# Reading a nanobody's interface, swap by swap

The target is a DNA starvation/stationary phase protection protein from Mycoplasmatota, possibly just one domain of it, and the binder is a 112-residue nanobody.

Target sequence: MNQTIEALNRQVADFGVLYVKLHNYHWLVNGPQFYQLHMLFEKLYDETAERLDEIAERILQIGGVPLASLKEFLARTALLEARGNETPIEMINQTIYDFTTVNEGVRASLKTAQAEGDENTVDLLIGISRSLEKHLWMLGALEK

Starting nanobody: EVQLVESGGGLVQAGGSLRLSCVASGITLENSYVAWYRQPPGNERDWVATIYGDLIRYADSVKGRFTVSRDNAKNTLYLQMNSLEPEDTATYYCWDAKENIWGQGTLVTVSS

Predicted starting complex, target first:
């Protein structure tokens, strides 16, 4: 449980930063794909907020304390923040890179939870990983 | 085809230093989102540092001790590890986010 709590808090930090980053893209995207990307980034940050809440509440359920401030998120995340001047193609690529980075963390946390016998956390993380992989496939097709 | 090859691992005393290299082919590291990870014995891979263009981030556990640098002419990423501790013992991997490709890893053992 102790290693699982620490592992999940890295995802809390990543999803917290990702939430803000996807809002940046939602607000600033322009060009011929505006409607598609504006709506896509909104869908993604809504899902990100849902995932953040699920993971934070799972931490509480197993006796931990989730990270819950922007300072803590920035201190622990593996993600880079948005620069604020990305082109639409750069936004797509950054989202691919971020989702790949987050999924690697999710997969590592899944194995930690397996090793500690926490099957309910494993089930949660499998669902999150599957969703990230579906988005990565769709984003990859969009980048081409 | 993207390939990443790590080298420079070995045995080092606590407090010592070591420099790892990751030579890339099939990508240009200057424009790539790449990272160092490490896998301690019996544990899962942990994120160490990311570099993308001029942007670099480090895990809290290595800040102030590890430095990432890139030699664009040699298409090589470096990890300078100073003030090594036994807890730094791990296989170190270079990773490319775009292709989701890992190098083979290089083992670092820090003895007390």
């Amino acid at each position: 449980m102790n290693q699982t709590i620490e592992a999940l808090n890295r995802q809390v930090a990543d999803f917290g930063v990702l939430y803000v980053k996807l809002h940046n893209y939602h607000w600033l995207v322009n060009g011929p794909q505006f409607y598609q990307l504006h709506m896509l980034f909104e869908k993604l940050y809504d899902e990100t907020a849902e995932r953040l809440d699920e993971i934070a509440e799972r931490i509480l359920q197993i006796g931990g304390v989730p990270l819950a401030s922007l300072k803590e998120f920035l201190a622990r995340t593996a993600l880079l923040e948005a620069r604020g001047n990305e082109t639409p193609i750069e936004m797509i690529n950054q989202t691919i890179y971020d989702f790949t980075t987050v999924n690697e963390g999710v997969r590592a946390s899944l194995k930690t939870a397996q090793a500690e016998g926490d099957e309910n956390t494993v089930d949660l993380l499998i669902g999150i990983s599957r969703s990230l992989e579906k988005h990565l496939w769709m984003l990859g097709a969009l980048e081409k | 085809e993207v390939q990443l090859v790590e080298s420079g691992g070995g045995l080092v005393q606590a407090g010592g230093s070591l420099r790892l290299s990751c030579v890339a082919s099939g990508i240009t590291l200057e424009n790539s989102y790449v990272a160092w990870y490490r896998q301690p014995p019996g544990n899962e891979r942990d994120w160490v540092a990311t570099i993308y263009g001029d942007l670099i981030r480090y895990a809290d556990s290595v800040k102030g001790r590890f430095t990432v640098s890139r030699d664009n002419a040699k298409n090589t990423l470096y990890l300078q590890m100073n003030s090594l501790e036994p807890e730094d013992t791990a296989t170190y991997y270079c990773w490319d986010a775009k292709e989701n490709i890992w190098g083979q890893g290089t083992l670092v053992t820090v003895s007390s």

Every structure here is predicted, and every effect comes from a computed assessment of the interface rather than a measurement. Residues are numbered sequentially along each chain, with no antibody numbering scheme.

The starting design lies across a target loop and the neighboring helices. On the loop side, binder R57 hydrogen-bonds to the target backbone, while binder Y33, Y52 and L55 gather around target L80. On the helical side, CDR3 residues W95, A97, K98 and N100 cover target Y97, T100 and T101. The framework joins in, with W47 against target A78 and W102 against target E104.

## 1. S32A

Binder S32, in CDR1, has no steady contact with the target. Set against the starting design, the S32A mutant has superior predicted binding and becomes the working design.

Alanine makes no steady contact either, but elsewhere binder D60 now rests against target A75. The effect may be indirect, as the contacts at position 32 don't explain it.

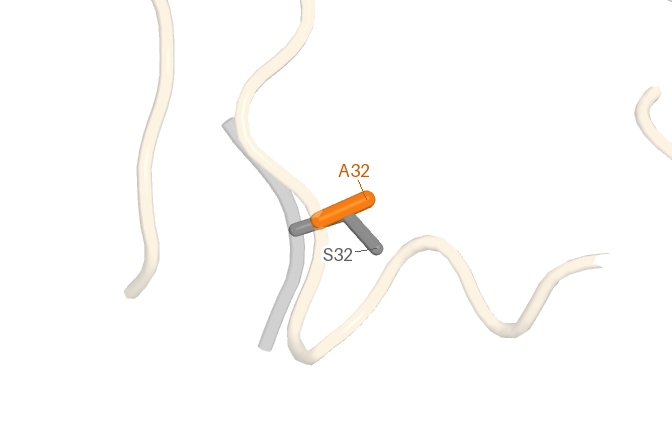
The S32A swap, with the old side chain gray and the new one orange; target residues, blue in close-ups, are too distant to be drawn here. The close-ups each come from a single predicted structure, whose polar contacts are dashed; only those that persist from model to model count as bonds in the text.

## 2. R57K

Binder R57, in CDR2, hydrogen-bonds to the backbone of target L74, T77 and L79 and lies against T77 and L80. With lysine in its place, predicted binding worsens sharply.

Lysine keeps the bonds to target L74 and T77 and the L80 contact, but loses the L79 bond and the T77 packing. New contacts from binder Y33 to target Q94 and binder T50 to target L80 don't compensate. Charge alone seems insufficient: arginine's broad guanidinium group can reach more backbone carbonyls than lysine's amine.

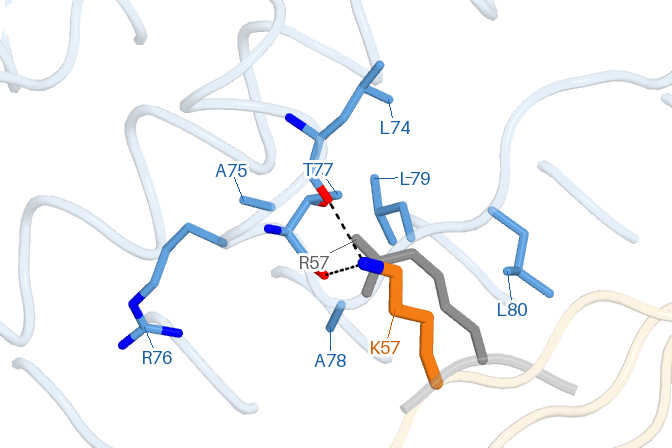
R57K beside the target stretch from L74 to L80.

## 3. Y52R

The ring of binder Y52, also in CDR2, touches target L80, Q94 and Y97. Following Y52R, the nanobody is predicted to bind far more weakly.

The mutant can't be placed reliably on the target, so its contacts are unknown. A flexible, charged side chain is probably a poor substitute for a ring on this largely nonpolar patch.

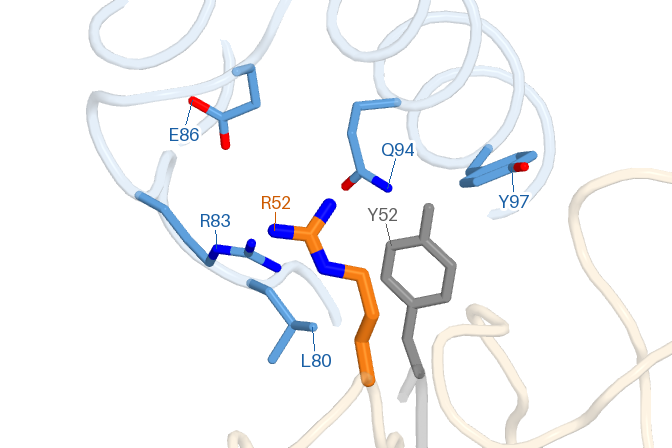
Y52R with target L80, R83, E86, Q94 and Y97.

## 4. A97H

Binder A97, in CDR3, sits against target Y97. Swapping it for histidine pushes predicted binding steeply downward.

No dependable binding arrangement emerges. An imidazole ring may need more room than the target helix leaves here.

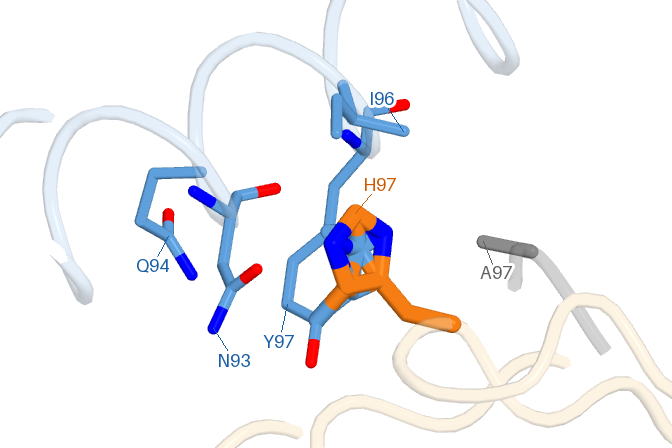
A97H with target N93, Q94, I96 and Y97.

## 5. K98R

In the working design, CDR3 residue K98 only grazes target Y97 and E143. Carrying K98R, the modelled complex appears far less stable.

The charge is preserved, yet the nanobody's placement becomes uncertain. Arginine's bulkier tip may fit badly, though lysine's light contacts don't explain so large a loss.

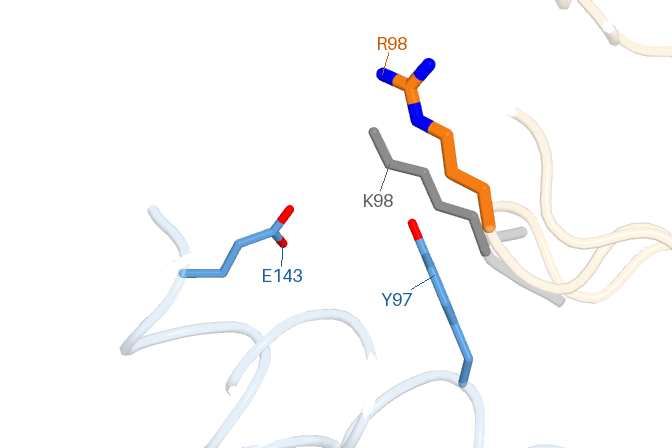
K98R laid onto the working design's pose, near target Y97 and E143.

## 6. L55H

Binder L55, in CDR2, makes a leucine-to-leucine contact with target L80. The computed verdict on L55H is strongly destabilizing for binding.

Histidine finds no lasting contact, and binder D60 loses touch with target A75. The more polar ring likely suits the target's leucine less well.

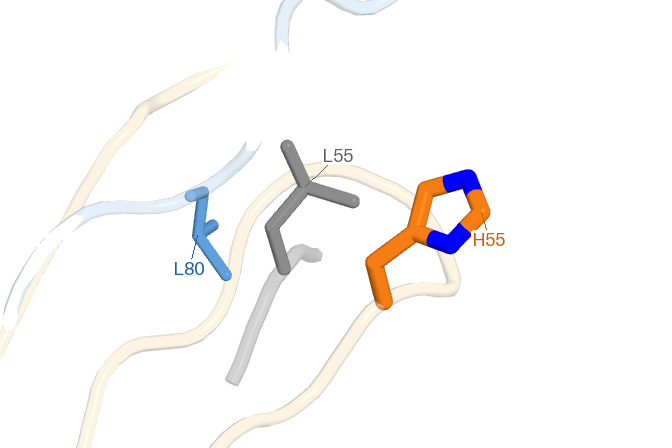
L55H next to target L80.

## 7. R57S

This swap puts a short serine where binder R57 bonds to the backbone of target L74, T77 and L79. Compared with the working design, the mutant's predicted binding is far inferior.

There is no trustworthy pose to inspect. Together with the lysine result, this suggests that the site needs both arginine's reach and its spread of hydrogen-bond donors.

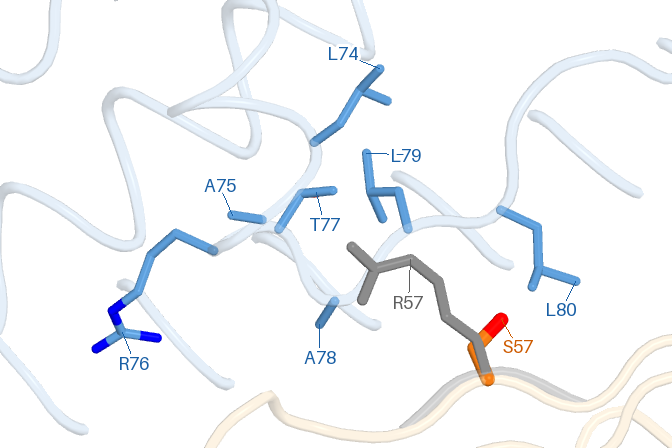
R57S laid onto the working design's pose, beside target L74 through L80.

## 8. A97L

Leucine replaces binder A97, offering target Y97 a larger nonpolar partner. The predicted consequence is that binding worsens greatly.

As with histidine, the position of the nanobody is unresolved. Since a polar ring and a greasy branch both do badly, size is the likely problem.

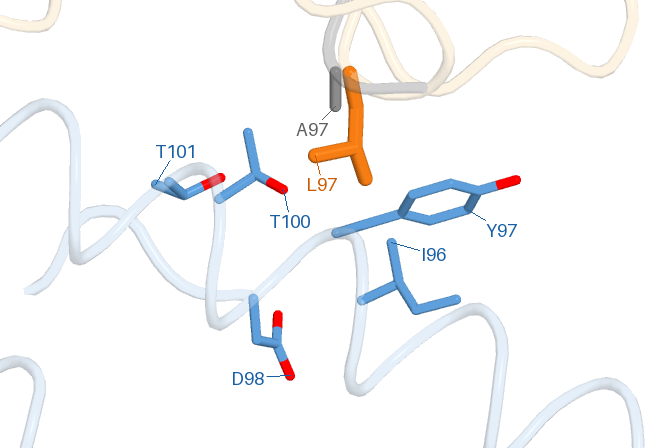
A97L laid onto the working design's pose, with target I96, Y97, D98, T100 and T101.

## 9. N100Q

Binder N100, in CDR3, touches target T100 and, in the working design, hydrogen-bonds to target E104. After N100Q, the nanobody is expected to bind much more weakly.

The model is too uncertain to read contacts from. Glutamine carries the same amide one carbon farther out, so side-chain length seems to matter.

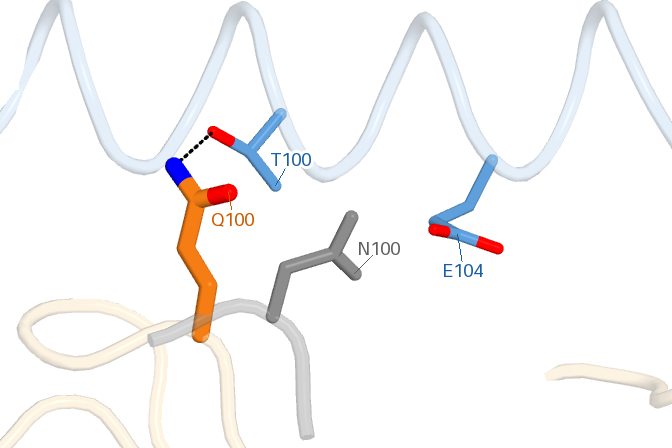
N100Q with target T100 and E104.

## 10. W95S

Binder W95, in CDR3, spreads across target T100 and T101. Basically, W95S drives predicted binding far down.

The mutant settles into no convincing pose. Serine presumably leaves bare much of the helix surface that the indole ring covers.

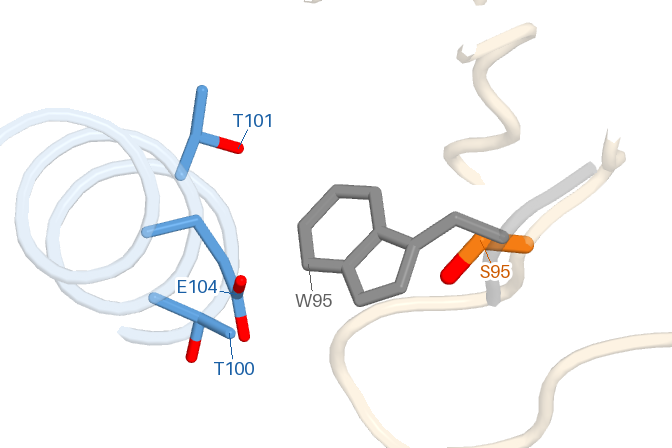
W95S with target T100, T101 and E104.

## 11. K98P

Proline takes the place of binder K98, which brushes target Y97 and E143. With this swap, the predicted complex looks much less stable than the working design.

Its contacts can't be assigned. Proline removes the charge and restricts the CDR3 backbone, but arginine also does badly, so lysine's particular shape and flexibility may be what counts.

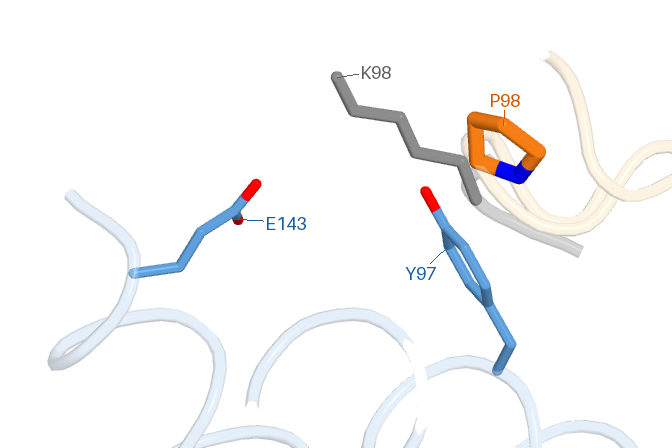
K98P laid onto the working design's pose, near target Y97 and E143.

## 12. N100H

Here a ring replaces the amide of binder N100, the partner of target T100 and E104. The prediction classes N100H as destabilizing for binding.

Histidine still touches target T100 but gives up the hydrogen bond to E104, which may account for the decline.

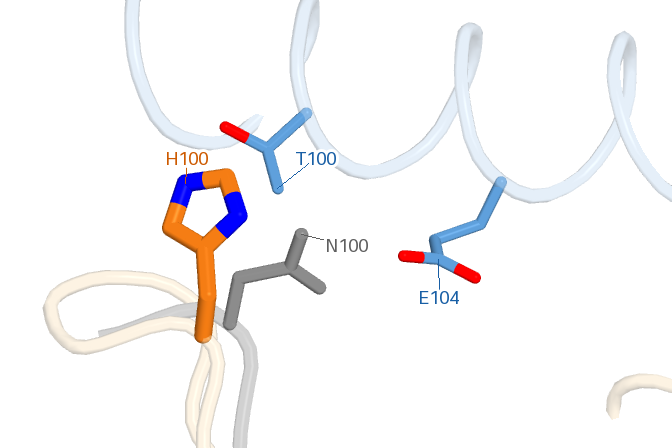
N100H with target T100 and E104.

## 13. N100W

Tryptophan brings much more bulk to the spot where binder N100 meets target T100 and E104. Next to the working design, this mutant's computed binding is greatly inferior.

No reliable pose is found. Glutamine, histidine and tryptophan are all larger than asparagine, which points to limited room.

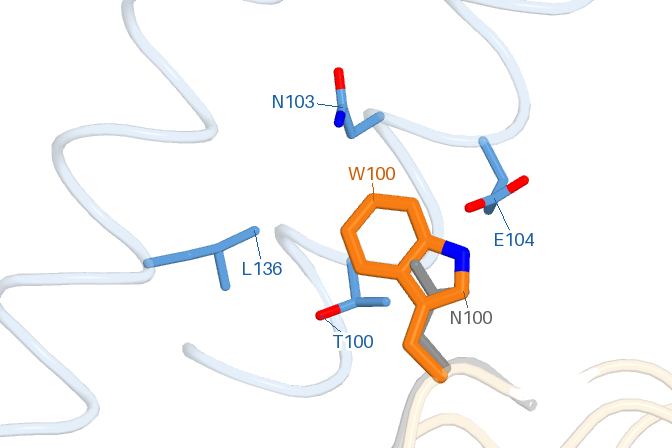
N100W laid onto the working design's pose, with target T100, N103, E104 and L136.

## 14. Y33Q

Binder Y33, in CDR1, leans on target L80 and Y97. When it becomes glutamine, predicted binding improves, and Y33Q joins S32A in the working design.

Q33 keeps both contacts, adds a hydrogen bond to target Q94, and bonds through its own backbone to target Y97. Binder K98 gains a hydrogen bond to target N93 and a salt bridge with target E143, while binder T50 takes over from L55 against target L80. The slimmer, polar side chain probably lets the surfaces settle into a better hydrogen-bonding fit.

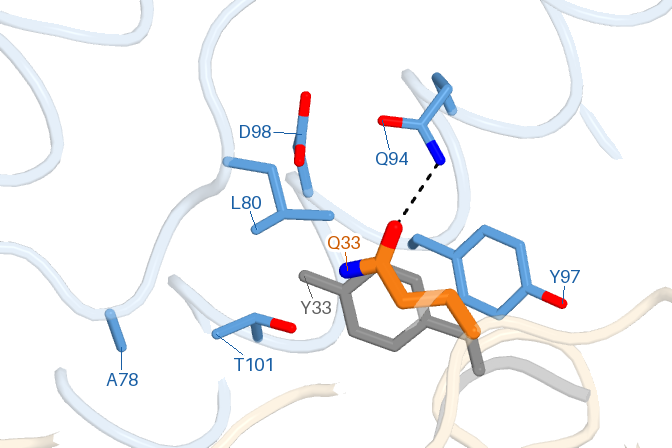
Y33Q among target A78, L80, Q94, Y97, D98 and T101.

## 15. Y52V

In the updated working design, binder Y52 rests on target L80 and Q94. Following Y52V, modelled binding is far weaker.

Valine reaches only target L80. Binder Q33 loses its contact with target L80 and its backbone bond to Y97, and binder K98 loses its bond to target N93. With arginine also disfavored, the tyrosine ring seems to both cover this patch and support its neighbors.

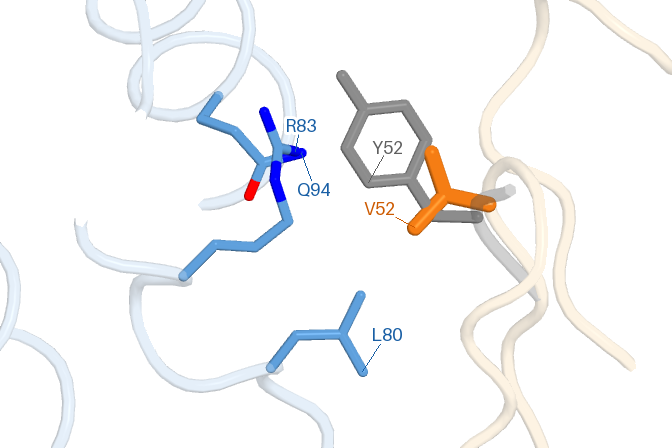
Y52V with target L80, R83 and Q94.

## 16. Q33L

Binder Q33 touches target L80 and Y97 and hydrogen-bonds with Q94 and Y97. Swapping it for leucine sends predicted binding sharply downward.

Only the packing against target Y97 survives at this position. Binder W95 also loses a contact with target E104, and binder K98 its bond to target N93. Leucine is close to glutamine in size, so glutamine's advantage over tyrosine likely depends on its amide and not just on reduced bulk.

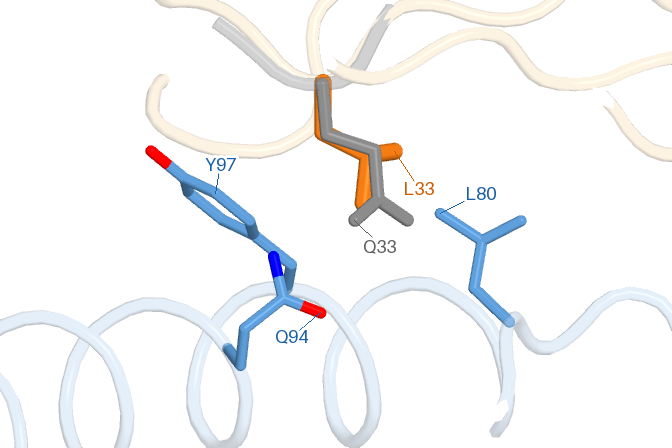
Q33L with target L80, Q94 and Y97.

## 17. N100D

Binder N100 now touches only target T100, and aspartate offers nearly the same shape with a negative charge. Carrying N100D, the modelled complex appears far less stable than the working design.

D100 keeps that contact and even forms a salt bridge with target R107, so the contacts alone don't explain the loss. Repulsion from nearby target E104, or the cost of stripping water from the charge, may outweigh the new pairing.

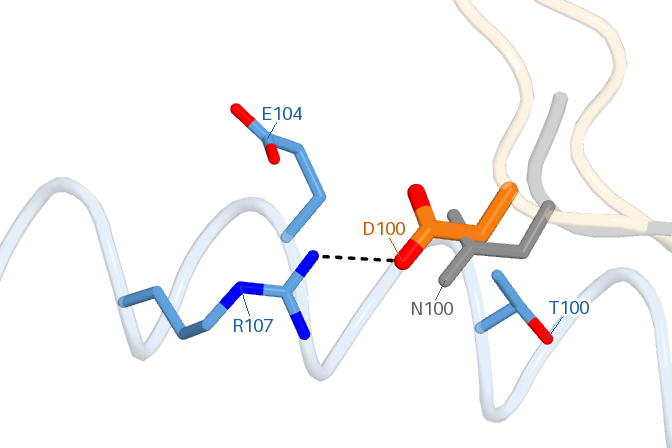
N100D with target T100, E104 and R107.

## What this target wants

The best design carries S32A and Y33Q. Its predicted binding is far better than the starting design's, and its interface is modelled with moderate confidence.

Final nanobody: EVQLVESGGGLVQAGGSLRLSCVASGITLENAQVAWYRQPPGNERDWVATIYGDLIRYADSVKGRFTVSRDNAKNTLYLQMNSLEPEDTATYYCWDAKENIWGQGTLVTVSS

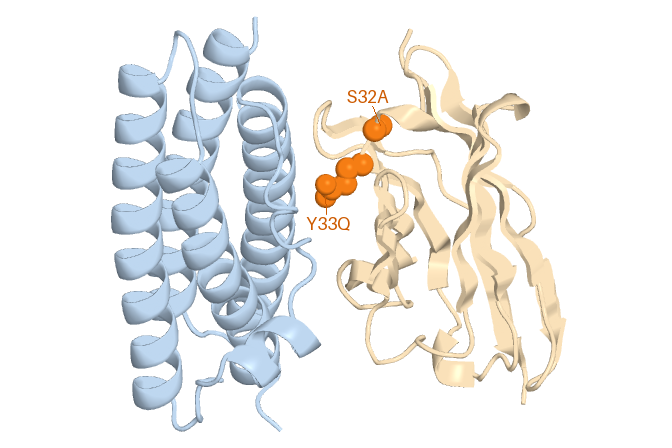
The final complex, with the target pale blue, the binder pale orange, and the changed side chains A32 and Q33 as orange spheres.

Along the target loop, the predictions favor arginine at binder position 57 to bond with the backbone of L74, T77 and L79. Around target L80, Q94 and Y97, they favor a binder with tyrosine at 52 and, at 33, a glutamine that both packs and hydrogen-bonds. Leucine is preferred to histidine at binder position 55, and alanine to serine at 32.

Against the target helices, the predictions favor a CDR3 with a broad tryptophan at 95, a tiny alanine at 97, lysine at 98 to reach target N93 and E143, and a compact, neutral asparagine at 100.

They argue against enlarging binder positions 97 or 100, trimming 52, 57 or 95, and putting leucine at 33 or proline at 98. Even conservative-looking swaps, namely R57K, K98R, N100Q and N100D, carry a large predicted cost.